The target was a PqqD family protein from Treponema, possibly a single domain of it. Its binding site combined an exposed strand, whose backbone was available for pairing, with a neighboring helical surface of hydrophobic side chains bordered by polar and charged ones.

Target sequence: MKEKTKKLPANYMDIVFVRSGDSPWRLREDGLVEVDMENRGFFNAVAQKFFKRPRISHIALDKYGTKVWLALDGQSTVNDVLQKMKEAFPDESEKMLNRVVHFLNTLEIHKFVVRQ

Starting minibinder, 71 residues: SEEALKAELRKYSKEELEEIIDDLLAMMVKAFFAATADENGVVALTFDSAEKLLETIDDILEPYYEVLDEQ

This is the structural model for those sequences.
């Protein structure tokens, strides 16, 4: 059985993630966050043949991702964000840590957020 | 084959293998966004899809992590 907690660094809960200034974002009319991703940079014949890509992609977050994104105020740690999520979604608190971590990892891998 | 892949991966240093893994992570997340965009270029990134994405990436990268752990 994989034990994910063995791979988390001891200080992960103390990290402050900051939204990247390179990715414009907005609140939609439905109250959810949408983040812009520019489809520029690397060109190769294989990628061009297999993907139709607009210049700008719009990444729509769900209600959970929206609350995480809005909580990234430059002063909140991962633990602070987790507690806000548990308060907002008390019936879903049991797995909230893993879900927040997976979401933040996805954002960080794609450079939507960086560690302060 | 998985064995042929691992044999090739063992030729890299630990640092080189870590860089390869980081590059593959970035490429797979970007490919996921490109593959799941609708006709208007909108990608839905949900808590569920982020979890499934990272689980799929972990499965694909398993032999890379196995070789890394040998180092």
């Amino acid at each position: 059985m994989k034990e994910k907690t063995k791979k988390l660094p001891a200080n992960y809960m103390d990290i402050v993630f900051v939204r990247s200034g390179d990715s414009p974002w907005r609140l939609r009319e439905d109250g959810l966050v949408e983040v812009d991703m520019e489809n520029r940079g690397f060109f190769n014949a294989v990628a061009q043949k297999f993907f139709k890509r607009p210049r700008i992609s719009h990444i729509a977050l769900d209600k959970y991702g929206t609350k995480v994104w809005l909580a990234l105020d430059g002063q909140s740690t991962v633990n602070d964000v987790l507690q806000k999520m548990k308060e907002a979604f008390p019936d879903e608190s049991e797995k909230m840590l893993n879900r927040v971590v997976h979401f933040l990892n996805t954002l960080e891998i794609h450079k939507f957020v960086v560690r302060q | 084959s998985e064995e042929a892949l691992k044999a090739e991966l063992r030729k890299y240093s630990k640092e080189e293998l870590e860089e390869i893994i980081d590059d593959l992570l970035a490429m797979m997340v970007k490919a996921f966004f490109a593959a799941t965009a609708d006709e208007n270029g909108v990608v839905a990134l949900t808590f569920d899809s982020a979890e499934k994405l990272l689980e799929t990436i972990d499965d694909i990268l398993e032999p890379y992590y196995e070789v890394l752990d040998e180092q």

All structures and outcomes here were computed rather than measured, so every statement about binding is a prediction from a modeled interface.

In the starting design, the binder's first strand paired with the target's backbone from His58 to Asp62. The binder's second helix lay against target Met37, Ile109 and His110, and its third helix reached from target Tyr64 to His102 and Phe103. Each trial made one swap in the best design so far and was compared with that design.

The first trial, Leu54Ile in the binder's third helix, was predicted to boost binding. Leucine had rested against target His102, and isoleucine kept that contact while also reaching Asn105. Elsewhere, binder Phe33 picked up target Phe112. Leucine and isoleucine are the same size, so branching closer to the backbone probably gave a better fit to the target's helix. The swap was carried forward.

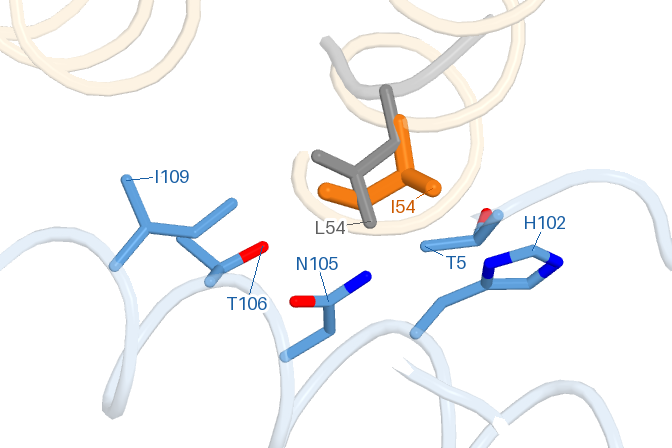
Leu54Ile, with the old side chain in gray, the new one in orange, and target residues including His102, Asn105 and Thr106 in blue. Only one of the repeated predictions is pictured each time, with dashes for its possible hydrogen bonds; the text goes by what most predictions agree on, which may be fewer bonds.

Ala44Pro, in the binder's first strand, was predicted to be beneficial and was also kept. Both residues only grazed target Ala60, and binder Val42 drew back from target His58, so the contacts did not explain the gain. Proline restricts backbone rotation and may have helped hold this segment in its bound shape.

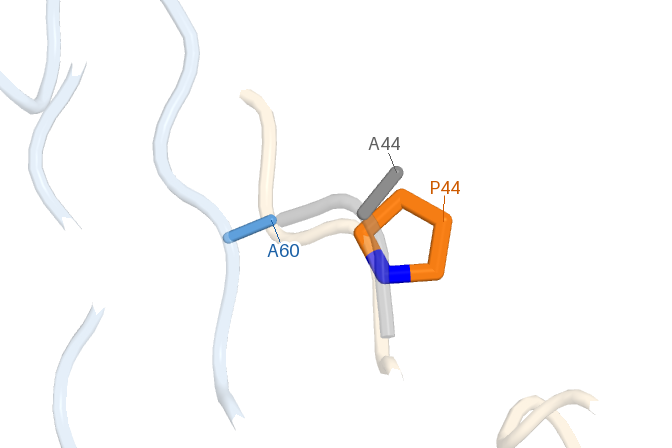
Ala44Pro beside target Ala60.

In the second helix, Leu25Lys was predicted to boost binding. Lysine lay against target Ile109 as leucine had, which its hydrocarbon stem can do while leaving the charged tip in water. That mixed character may have suited the edge of the site. Elsewhere, binder Asp59 formed a salt bridge with target Lys4, and the backbones of binder Ala34 and Leu45 gained hydrogen bonds to target Arg53 and Asp62, respectively. Lys25 joined Ile54 and Pro44 in the best design so far.

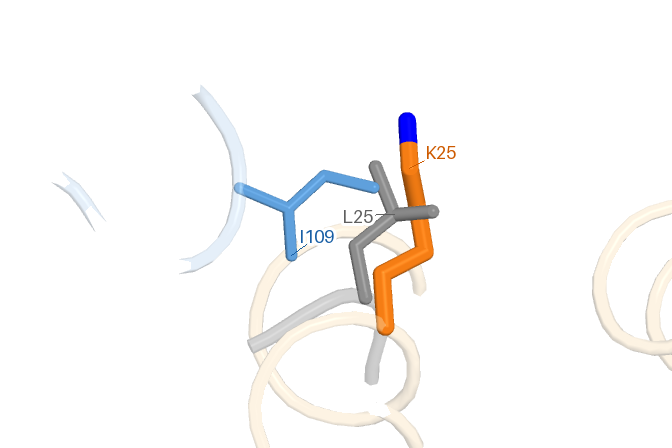
Leu25Lys next to target Ile109.

Phe47Lys, at the start of the third helix, was predicted to be neutral and was not adopted. Phenylalanine had nestled among target Tyr64, Gly65, Val68, Met85, Arg99, Val100 and Phe103. Lysine retained only Tyr64, Arg99 and the backbone hydrogen bond to target Asp62. It also placed a positive charge near Arg99, which lost its salt bridge to binder Asp48. These changes looked costly and left the neutral result unexplained.

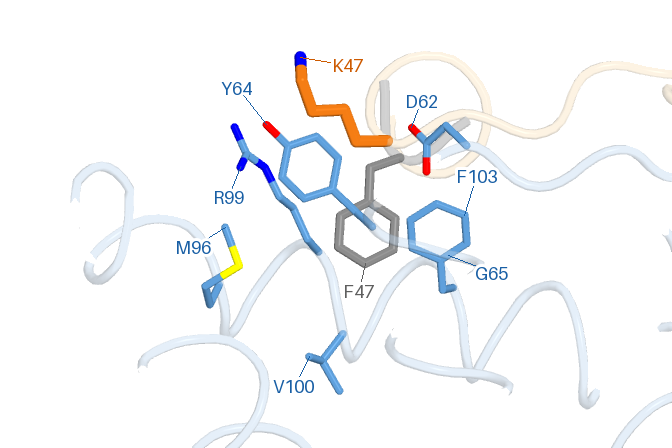
Phe47Lys among target residues including Asp62, Tyr64, Arg99 and Phe103.

The next trial, Phe33Leu in the second helix, was predicted to diminish binding. The aromatic ring had touched target Met37, Ile59, His110 and Phe112, whereas leucine reached only Met37 and His110. The backbone bond between binder Leu45 and target Asp62 also disappeared. The smaller side chain probably left this hollow underfilled, and Phe33 stayed.

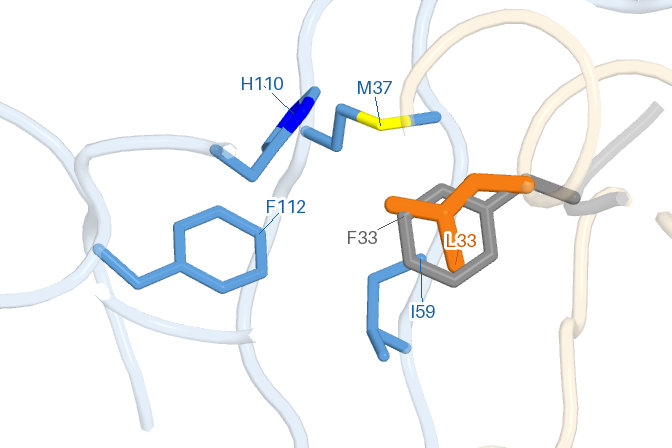
Phe33Leu with target Met37, Ile59, His110 and Phe112.

Leu45Arg, in the first strand, was predicted to be strongly deleterious and was discarded. Leucine had sat among target Ile59, Leu61, Phe103 and Thr106 while its backbone paired with Ala60 and Asp62. Arginine merely brushed Asp62, and the whole binder shifted, breaking the backbone bonds from its Gly41 and Val43 to target His58. New contacts, such as binder Val43 with target Leu32, did not compensate. The largely hydrophobic pocket probably could not accommodate a long, charged side chain.

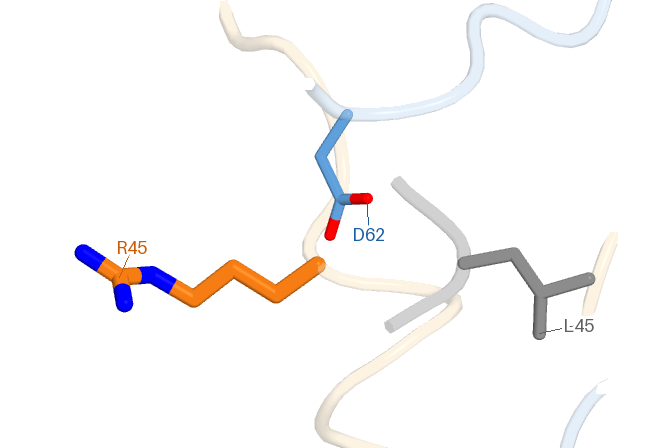
Leu45Arg near target Asp62, with the old binder laid onto the new pose.

For Val43Ile, on the same strand, the prediction was essentially unchanged binding. Isoleucine preserved both the backbone hydrogen bonds to target His58 and Ala60 and the side-chain contact with Ile59, although binder Leu45 lost its bond to target Asp62. The extra carbon found no new partner, and valine was retained.

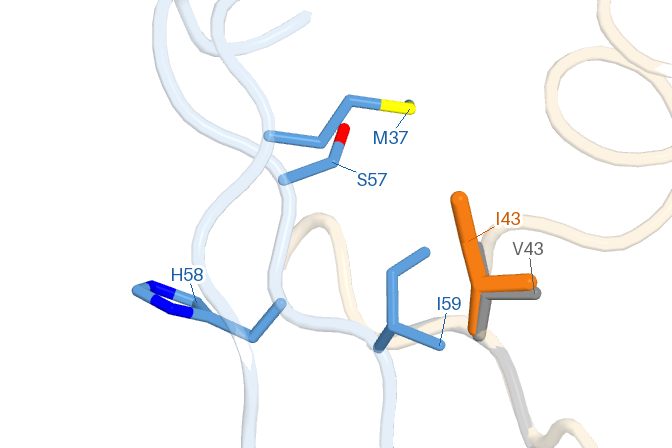
Val43Ile alongside target Met37, Ser57, His58 and Ile59.

Asn40Asp, in the loop before that strand, was predicted to be neutral and was left out. Either residue made only glancing contact with target Pro54 and His58, so the added negative charge probably had little to act on. The salt bridge from binder Asp59 to target Lys4 vanished at no evident cost.

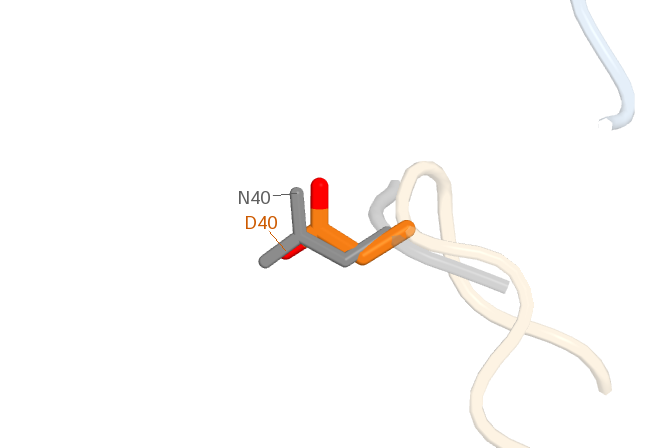
Asn40Asp, with no target residue close enough to be drawn.

Near the end of the third helix, Asp69Ala was predicted neither to boost nor to diminish binding, and Asp69 remained. Neither side chain had a lasting contact with the target. The distant backbone bonds from binder Ala34 to target Arg53 and from binder Leu45 to target Asp62 both dropped out, suggesting that these could come and go with little consequence.

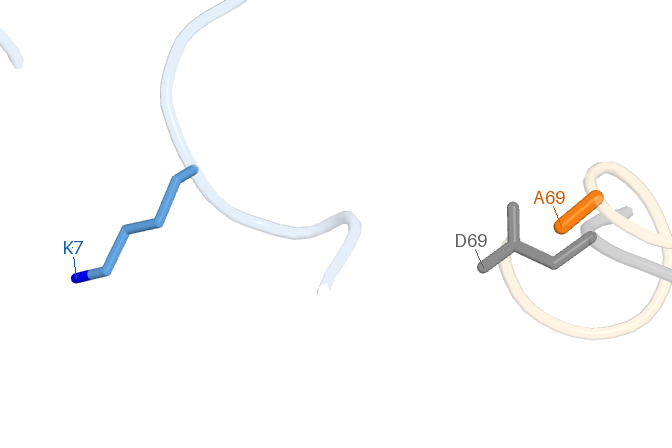
Asp69Ala with target Lys7.

Lys25Phe, back in the second helix, was predicted to diminish binding sharply, so lysine stayed. The ring still met target Ile109, while binder Leu45 and Asp59 lost their links to target Asp62 and Lys4. Each loss had also occurred in a neutral trial, so the contacts gave no clear cause. With lysine ranked above leucine and far above phenylalanine, this position may have favored a flexible, polar-tipped side chain over hydrophobic bulk.

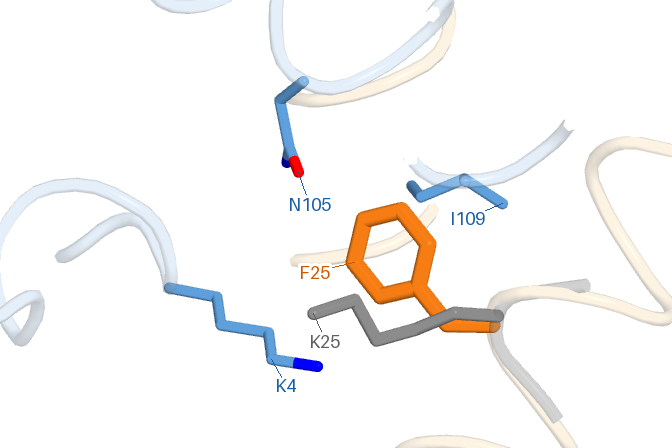
Lys25Phe near target Lys4, Asn105 and Ile109.

Thr46Arg, in the loop leading into the third helix, was predicted to be highly deleterious and was rejected. Both residues leaned on target Asp62, but arginine formed no salt bridge with it. Binder Phe33 lost target Phe112 and the backbone bonds to target Arg53 and from binder Leu45 to Asp62 lapsed, while binder Glu51 gained a hydrogen bond to target Asn98. These changes hardly accounted for so large a drop. Compact, branched threonine may have supported the shape of the loop.

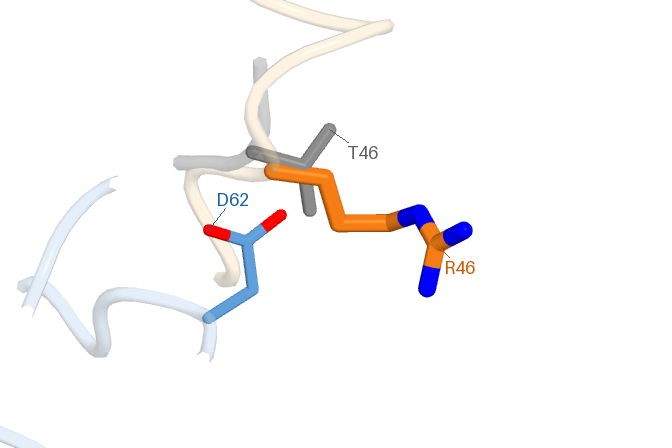
Thr46Arg beside target Asp62.

A neutral effect was predicted for Val43Ser in the first strand, and it was not carried forward. Serine gave up the contact with target Ile59 but maintained backbone pairing with His58 and Ala60. Other binder contacts with target Phe112, Arg53 and Lys4 were lost too. Since valine, isoleucine and serine fared alike, this position seemed to contribute mainly through its backbone.

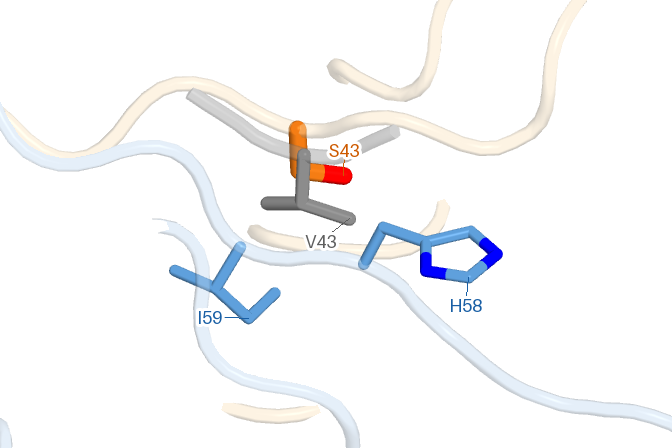
Val43Ser next to target His58 and Ile59.

Phe33Trp, in the second helix, was predicted to diminish binding greatly and was set aside. Tryptophan touched target Met37, Ile59, His110 and Phe112, as phenylalanine had, and added Thr106, while binder Asp59 lost its bridge to target Lys4. The wider contact may have reflected crowding. Together with the leucine result, this suggested a hollow closely matched to phenylalanine.

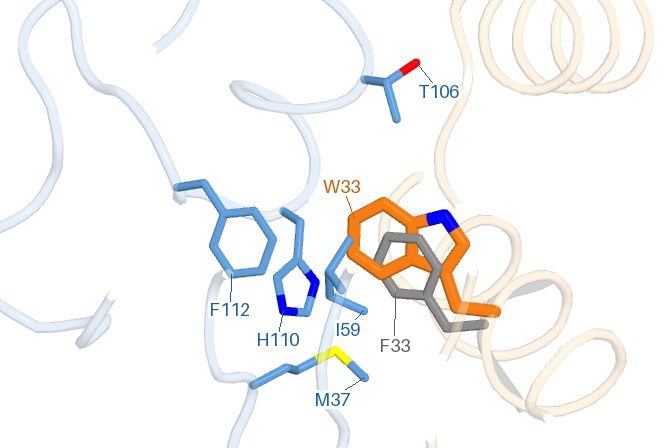
Phe33Trp among target Met37, Ile59, Thr106, His110 and Phe112.

In the third helix, Glu55Tyr was predicted to leave binding about the same. Glutamate had only skimmed target Lys4 and His102, whereas tyrosine settled against His102 and hydrogen-bonded to Asn98. The bridge from binder Asp59 to target Lys4 was lost. Surface hydrogen bonds compete with water, which may be why the new one brought no net benefit. Glu55 was retained.

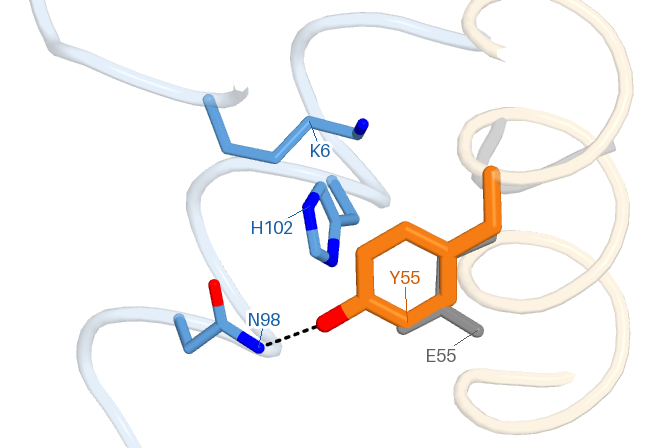
Glu55Tyr with target Lys6, Asn98 and His102.

Val42Tyr, in the first strand, was predicted to be neutral. Valine had been in marginal contact with target Arg28, His58 and Ala60, and tyrosine made firmer contact with His58. This face of the strand pointed away from the Leu45 pocket and may have been too exposed to reward a ring. The swap was not kept.

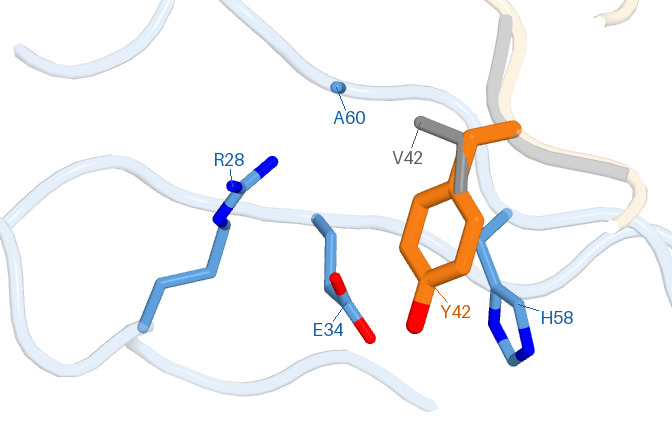
Val42Tyr near target Arg28, Glu34, His58 and Ala60.

With Ala34Glu in the second helix, predicted binding held steady, and alanine stayed. Its backbone hydrogen bond to target Arg53 gave way to a faint contact between glutamate and target Asn44, and binder Asp59 parted from target Lys4. The new charge formed no salt bridge with Arg53, and the position appeared to be peripheral.

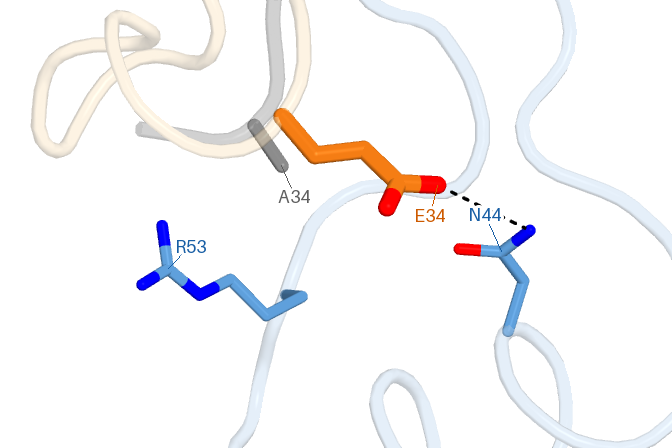
Ala34Glu with target Asn44 and Arg53.

Gly41Gln, at the start of the first strand, was predicted to be neutral and was not adopted. Glutamine preserved the backbone bond to target His58, lay against Pro54 and Ser57, and hydrogen-bonded to Ser57, while binder Ala34 lost its bond to target Arg53. The cost of ordering a flexible side chain may have offset the added contacts.

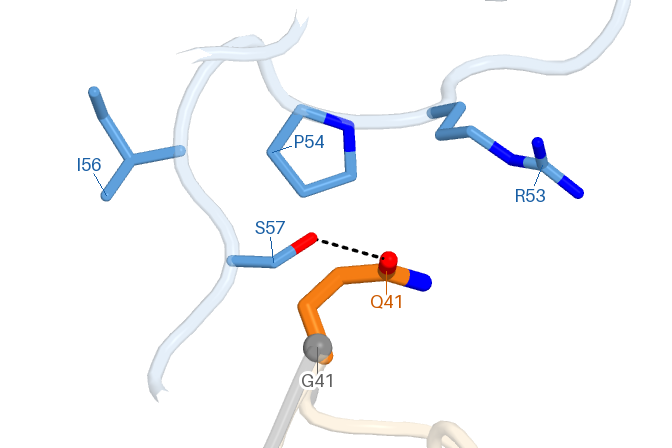
Gly41Gln beside target Arg53, Pro54, Ile56 and Ser57.

The best design overall combined Leu54Ile, Ala44Pro and Leu25Lys. It was predicted to bind far better than the starting design, and its interface was modeled with confidence.

Final sequence: SEEALKAELRKYSKEELEEIIDDLKAMMVKAFFAATADENGVVPLTFDSAEKLIETIDDILEPYYEVLDEQ

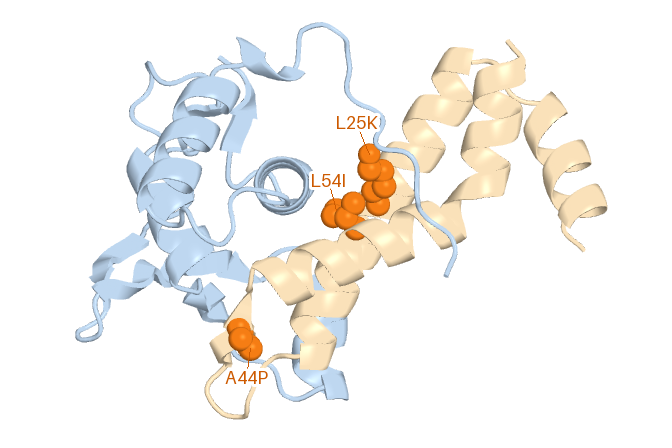
The whole final complex, with the target in pale blue, the binder in pale orange and the side chains that differ from the start as orange spheres.

Against this target, the predictions favored a binder strand paired with the target's backbone from His58 to Asp62, supported by well-fitted hydrophobic side chains. Binder Leu45 filled the pocket around target Ile59, Leu61 and Phe103, and binder Phe33 suited the hollow by target Met37 and His110 better than leucine or tryptophan did. The predictions also preferred branched Ile54 against target His102 and Asn105, flexible Lys25 beside target Ile109, rigid Pro44 in the binder's strand and compact Thr46 in the following loop. Binder Phe47 covered a broad hydrophobic patch, although lysine there fared about as well.

The swaps to avoid, by these predictions, were arginine at binder position 45 or 46, phenylalanine at 25, and a smaller or larger side chain at 33. Binder positions 41 and 43 tolerated the side chains tried, all of which preserved backbone pairing, and swaps at 34, 40, 42, 55 and 69 brought no predicted benefit even where they added contacts.